# Tuning a minibinder against an anti-sigma F factor antagonist

The target, an anti-sigma F factor antagonist from Eubacteriales: MQTYLDFQMKDDVLIVNIVGDLDHHQATQAREEIDRTIEAFKSKNLILDFSKVEFMDSSGIGVVMGRYNKVKEKGGEILIIGCSKYVKLILEMAGIFTIIRYCESLNEALEKFQAMEEQREVSGNDK

The starting binder, a 64-residue minibinder: MSEPTEEEREELREIRRLLRELIIIAGDEYIEYKENNKDPAYARELITIFRNLLKLYEAVSAMQ

Two binder helices lie across the site. On one side, target loops present the acidic Asp21, Asp23, Glu54 and Asp57, along with His24, His25 and Phe55. On the other, a target helix presents Lys85, Tyr86, Leu89, Ile90 and Met93.

Every structure and binding effect here is computed, not measured. Each mutant is built from the best design so far, the incumbent, and compared with it.

## Along the target's acidic loops

The first mutant changes binder arginine 20 to isoleucine and arginine 51 to valine. Arg20 forms salt bridges with the target's Asp21 and Glu54 and rests on its Phe55, while Arg51 lies against target Met93. How does this pair rate for binding?

Result: Most likely very harmful, by prediction. The mutant has no reliable docked position. Isoleucine cannot pair with acids, which is a plausible cause, but either change could contribute.

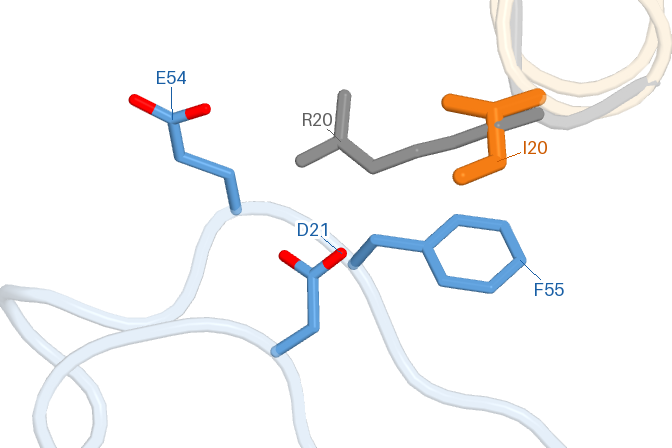
Arginine 20 to isoleucine, laid onto the incumbent's pose near target Asp21, Glu54 and Phe55, with the old side chain gray, the new one orange and target residues blue. Throughout, dashed lines are the polar contacts of just the one model drawn; some don't hold up in repeat predictions, and the text doesn't count them.

Binder Glu58 hydrogen-bonds to the side chain and backbone of target Ser58, and presses against the like-charged target Asp57. Would changing glutamate 58 to tyrosine beat the incumbent?

Result: Probably not; it is predicted to fall far short, and its placement is uncertain. The hydrogen bonds may be worth more than the repulsion costs, or the ring may simply be too bulky.

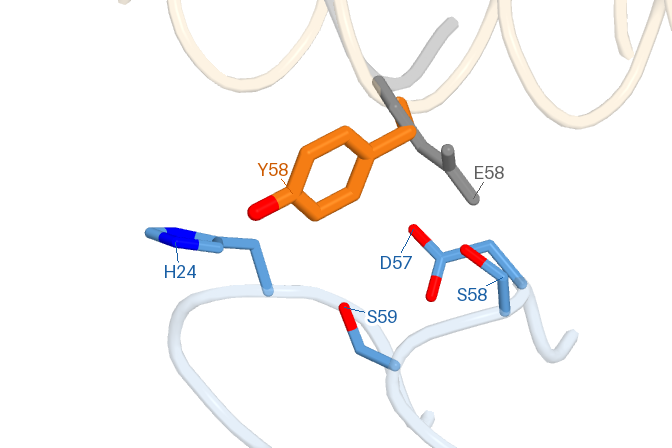
Glutamate 58 to tyrosine, with target His24, Asp57, Ser58 and Ser59.

Binder Arg16 only grazes target His25, while binder Tyr57 hydrogen-bonds to target Asp23 and sits on Phe55. Does changing arginine 16 to glutamate and tyrosine 57 to leucine make a weaker binder?

Result: Yes, weaker in the prediction. Glu16 gains a hydrogen bond to His25, and Leu57 keeps Phe55 but loses Asp23. Elsewhere, binder Ile47 meets target Leu89, Arg20 loses its bridge to Glu54, and Glu58 leaves target Asp57. The interface seems to shift, and neither change can be blamed alone.

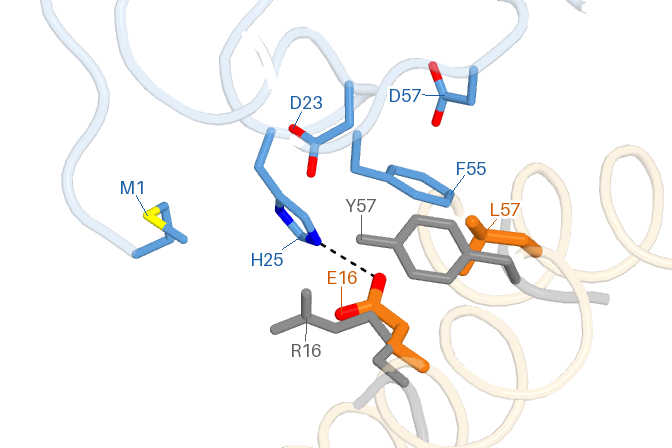
Tyrosine 57 to leucine and arginine 16 to glutamate, with target Asp23, His25, Phe55 and Asp57.

Binder Arg20 pairs with target Asp21 and Glu54 while lying on Phe55. What is the verdict on changing only arginine 20 to glutamine?

Result: Unfavourable; predicted binding goes down. Gln20 still lies on Phe55, but the salt bridges are gone. This suggests that the acidic patch needs a positive partner, and that polarity alone is insufficient.

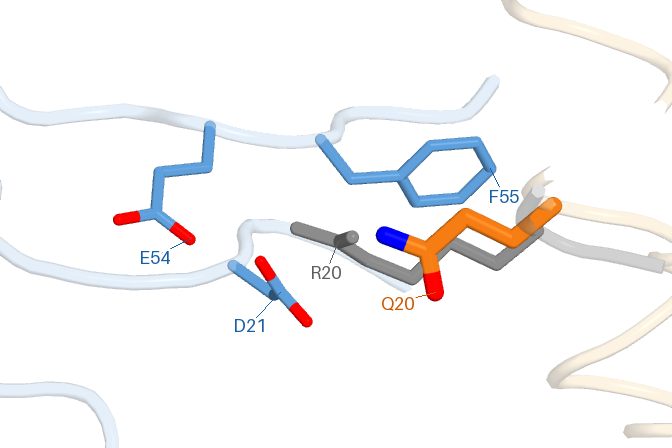
Arginine 20 to glutamine, with target Asp21, Glu54 and Phe55.

Binder Arg20 and Tyr57 both touch target Phe55, the first also bridging to Asp21 and Glu54, the second bonding to Asp23. Is it favourable to change arginine 20 to alanine and tyrosine 57 to phenylalanine?

Result: No, it is predicted to be unfavourable, and no dependable binding geometry emerges. Losing the arginine's charge could be enough to explain this, though the pair does not separate the effects.

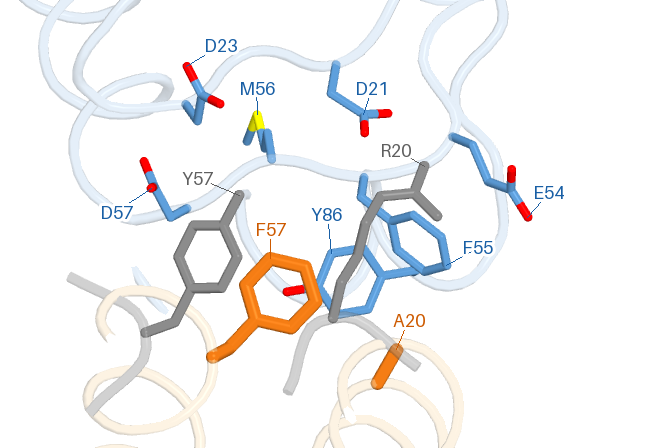
Tyrosine 57 to phenylalanine and arginine 20 to alanine, with target Asp21, Asp23, Glu54 and Phe55.

Binder Arg51 leans on target Met93, and binder Glu58 bonds to target Ser58 beside Asp57. Is complex formation favoured or disfavoured by changing arginine 51 to leucine and glutamate 58 to methionine?

Result: Disfavoured, as modelled, with the binder's position left unresolved. Methionine cannot reproduce a carboxylate's hydrogen bonds, which may matter, but Leu51 could share the responsibility.

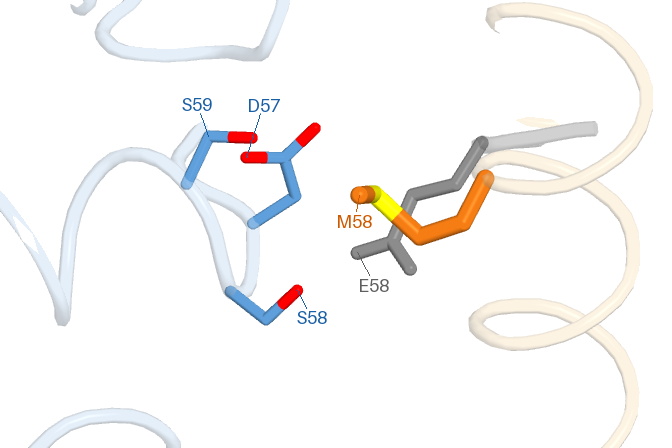
Glutamate 58 to methionine, with target Asp57, Ser58 and Ser59.

Binder Arg20 offers charge to target Asp21 and Glu54 and a packing surface to Phe55. How does changing arginine 20 to tyrosine rate?

Result: Very harmful, most likely; the prediction finds no convincing complex. Like isoleucine, glutamine and alanine, tyrosine lacks the positive charge, and its rigid ring may also fit poorly.

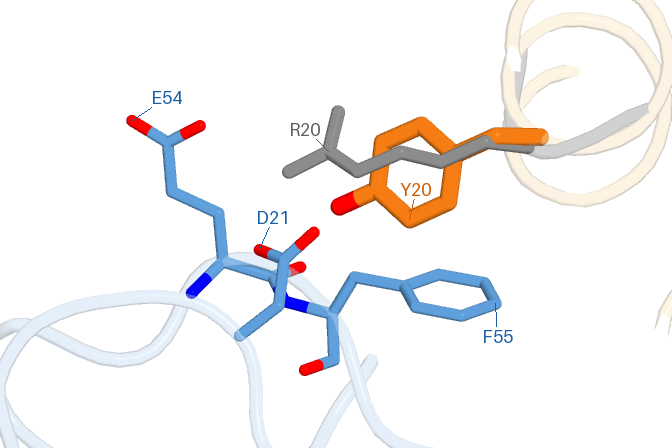
Arginine 20 to tyrosine, laid onto the incumbent's pose near target Asp21, Glu54 and Phe55.

## The helical face and the rims of the site

Binder Phe50 nestles among the target's Tyr86, Leu89, Ile90 and Met93. Would changing phenylalanine 50 to tyrosine outdo the incumbent?

Result: Probably not; it is expected to fall short. Tyr50 keeps the other neighbours but loses Ile90, while binder Gln64 picks up target His25. A hydroxyl is costly to bury in a greasy pocket, and probably keeps the ring from seating as well.

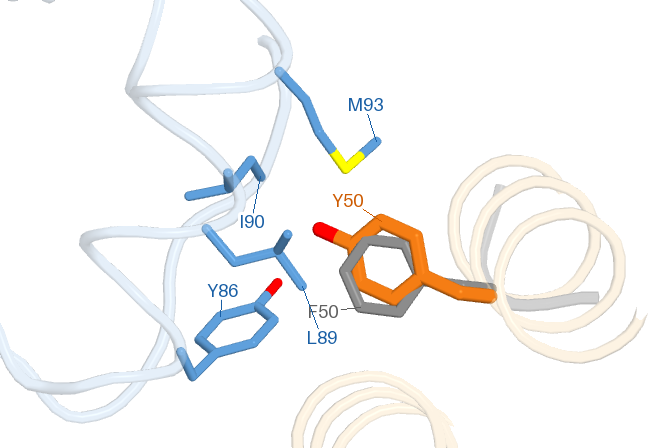
Phenylalanine 50 to tyrosine, with target Tyr86, Leu89, Ile90 and Met93.

Binder Lys55, on the second helix, makes no lasting contact with the target. Does changing lysine 55 to alanine weaken binding?

Result: No, predicted binding is about the same. Ala55 also stays clear of the target, so there is apparently little to gain or lose. The incumbent stays.

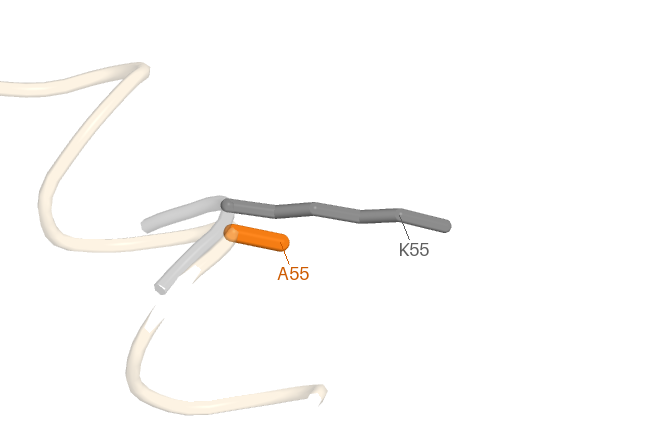
Lysine 55 to alanine, with no target residue close enough to draw.

Binder Glu35 forms a salt bridge with target Lys85. What is the verdict on changing glutamate 35 to lysine?

Result: Unfavourable; computed binding goes down, and the docking becomes uncertain. The likely reason is that an attractive pair of charges becomes a repulsive one.

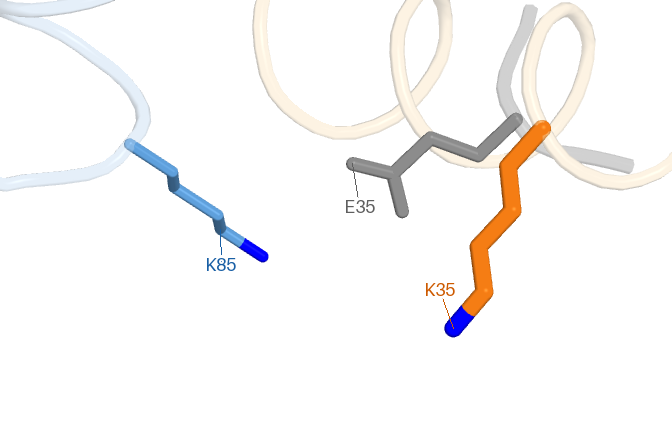
Glutamate 35 to lysine, with target Lys85.

Next door, binder Asn36 has no steady partner on the target. Is changing asparagine 36 to lysine favourable?

Result: It is predicted to be neutral, and is not kept. Lys36 finds no partner either. A helix turns about 100 degrees per residue, so this charge probably points away from target Lys85.

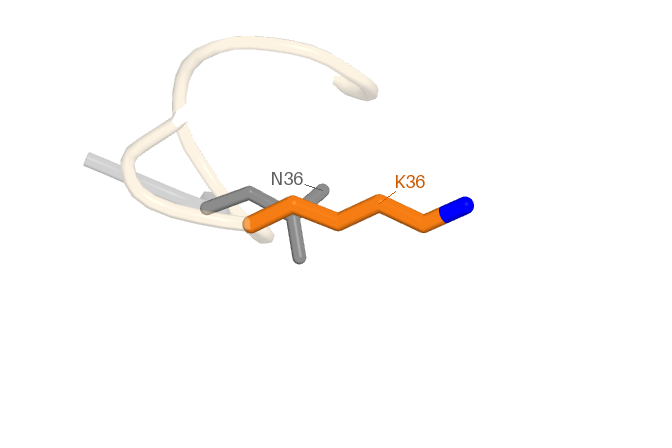
Asparagine 36 to lysine, with no target residue near enough to show.

Binder Tyr57 contacts target Asp23 and Phe55, and binder Glu58 contacts target Asp57 and Ser58. Is the complex favoured or disfavoured by changing tyrosine 57 to tryptophan and glutamate 58 to histidine?

Result: Strongly disfavoured in the prediction, which gives no trustworthy arrangement of the two proteins. Crowding by the larger ring and loss of the glutamate's hydrogen bonds are both possible causes.

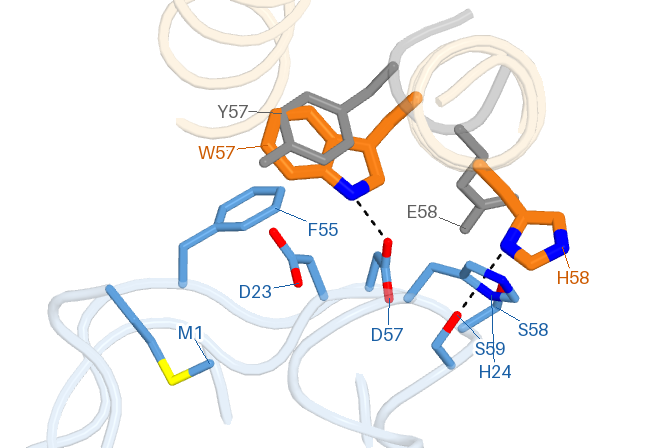
Tyrosine 57 to tryptophan and glutamate 58 to histidine, with target Asp23, His24, Phe55, Asp57 and Ser58.

## Around the target's Phe55 and Tyr86

Binder Ile24 rests against target Phe55. How does changing isoleucine 24 to leucine rate?

Result: Beneficial, most likely, according to the prediction, and this mutant becomes the incumbent. Leu24 keeps Phe55 and also reaches target Tyr86. Leucine branches farther from the backbone than isoleucine, which seems to let it span both rings.

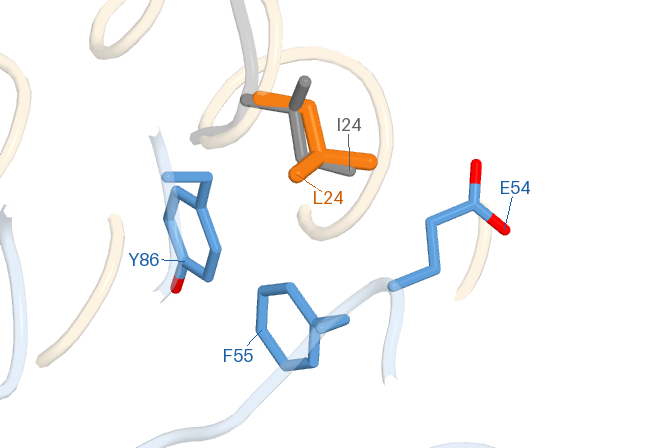
Isoleucine 24 to leucine, with target Glu54, Phe55 and Tyr86.

Binder Ile23 touches target Phe55 and Tyr86, while Gln64, the binder's last residue, has no consistent contact. Would changing isoleucine 23 to threonine and glutamine 64 to threonine beat the Leu24 incumbent?

Result: Most likely, yes. Predicted binding improves, and both changes carry forward. Thr23 keeps Phe55 but gives up Tyr86. Thr64 hydrogen-bonds to target His25, which also gains a backbone hydrogen bond with binder Ser61. Anchoring the tail may account for the gain, but neither change is tested alone.

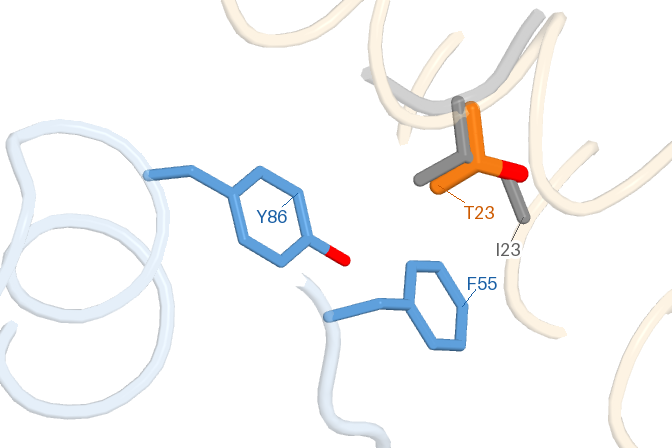
Isoleucine 23 to threonine, with target Phe55 and Tyr86.

In this incumbent, binder Tyr57 hydrogen-bonds to target Asp23 and fits against Asp23, Phe55 and Asp57. Does changing tyrosine 57 to phenylalanine, by itself, make a weaker binder?

Result: No, modelled binding is essentially unchanged, and the tyrosine stays. Phe57 loses the hydrogen bond but keeps the packing, so the ring appears to matter more than the hydroxyl. That points to alanine 20 as the likelier culprit in the earlier pair, although the background differs.

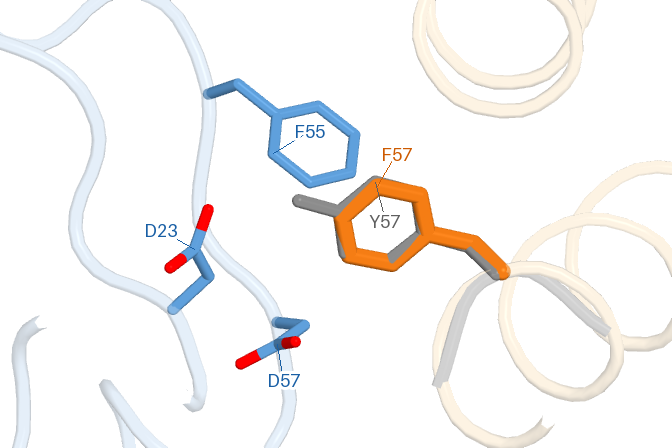
Tyrosine 57 to phenylalanine, with target Asp23, Phe55 and Asp57.

Binder Asp28 just brushes target Tyr86. What is the verdict on changing aspartate 28 to tyrosine?

Result: Favourable; predicted binding goes up, and the mutant takes over as incumbent. Tyr28 settles against Tyr86, while binder Leu24 loses a contact with target Glu54. A broad ring probably covers this aromatic surface better than a short, charged side chain can.

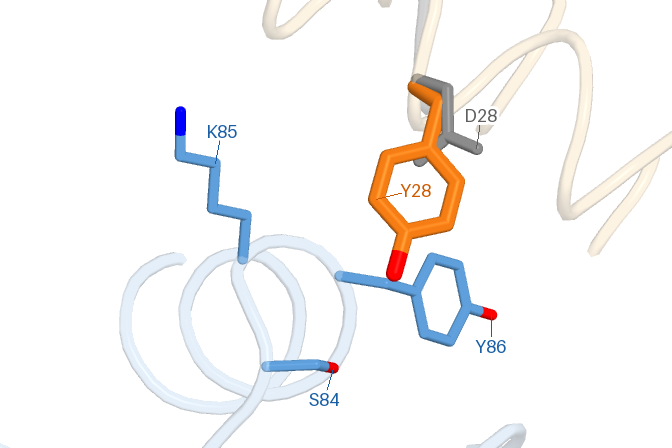
Aspartate 28 to tyrosine, with target Ser84, Lys85 and Tyr86.

Binder Leu22 has no regular contact with the target, whereas binder Tyr57 bonds to target Asp23 and packs against it, Phe55 and Asp57. Is it favourable to change leucine 22 to alanine and tyrosine 57 to phenylalanine?

Result: The pair is predicted to be neither favourable nor harmful, and is not adopted. Ala22 remains out of contact, and Phe57 preserves the ring's packing without the hydrogen bond.

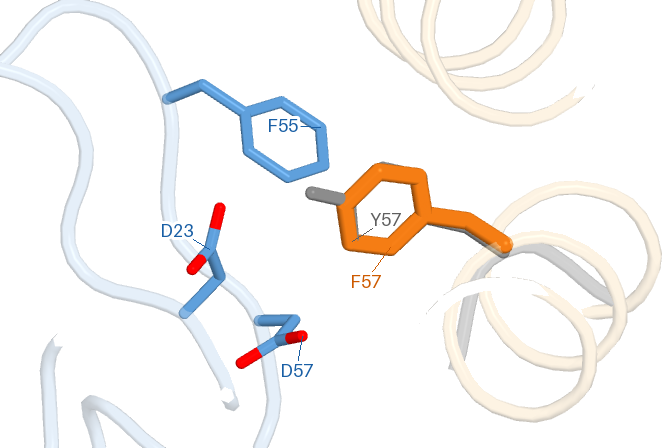
Tyrosine 57 to phenylalanine in the mutant that also carries alanine 22, with target Asp23, Phe55 and Asp57.

Binder Tyr57 has those same contacts with target Asp23, Phe55 and Asp57 in the Tyr28 incumbent. Is complex formation favoured or disfavoured by changing tyrosine 57 to phenylalanine alone here?

Result: Neither; the computed outcome is about even, and the incumbent stands. The ring again keeps its neighbours, supporting the idea that the hydroxyl adds little.

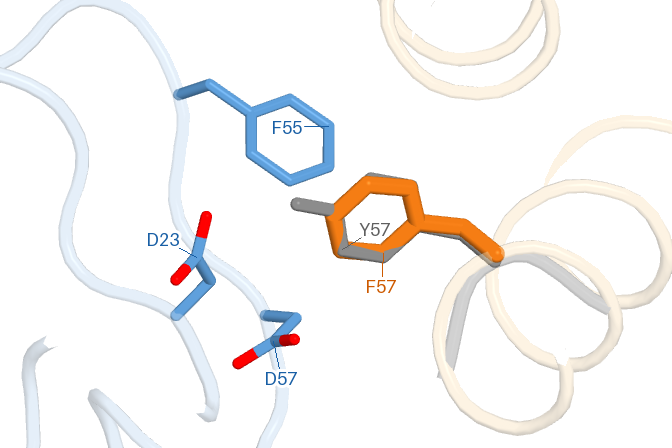
Tyrosine 57 to phenylalanine in the Tyr28 background, with target Asp23, Phe55 and Asp57.

## The whole interface

The best design overall: MSEPTEEEREELREIRRLLRELTLIAGYEYIEYKENNKDPAYARELITIFRNLLKLYEAVSAMT

It carries isoleucine 23 to threonine, isoleucine 24 to leucine, aspartate 28 to tyrosine and glutamine 64 to threonine. It is predicted to bind far better than the starting design, with a confidently modelled interface.

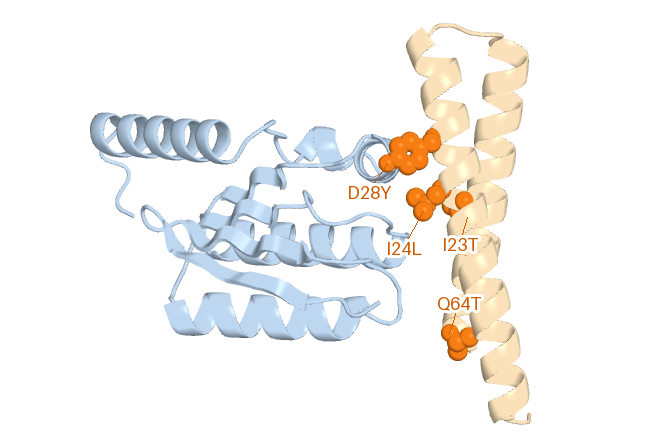
The final complex, with the target pale blue, the binder pale orange and the side chains that differ from the start as orange spheres.

The predictions favor a nonpolar centre: binder Phe50 in the pocket formed by target Tyr86, Leu89, Ile90 and Met93, leucine at 24 spanning target Phe55 and Tyr86, and tyrosine at 28 covering Tyr86. At binder position 57, tyrosine and phenylalanine serve about equally well.

Around that centre they favor matched polar partners: binder Arg20 for target Asp21 and Glu54, binder Glu35 for target Lys85, and binder Glu58 for target Ser58, despite the nearby acid. Threonines at 23 and 64 are favored as a pair, with the tail bonding to target His25. Binder positions 22, 36 and 55 tolerate the changes tried.

The predictions argue against removing the charge at binder position 20, reversing it at 35, adding a hydroxyl at 50 or replacing the glutamate at 58. Leucine or tryptophan at 57 and replacements for Arg51 also call for caution, though they appear only alongside other changes.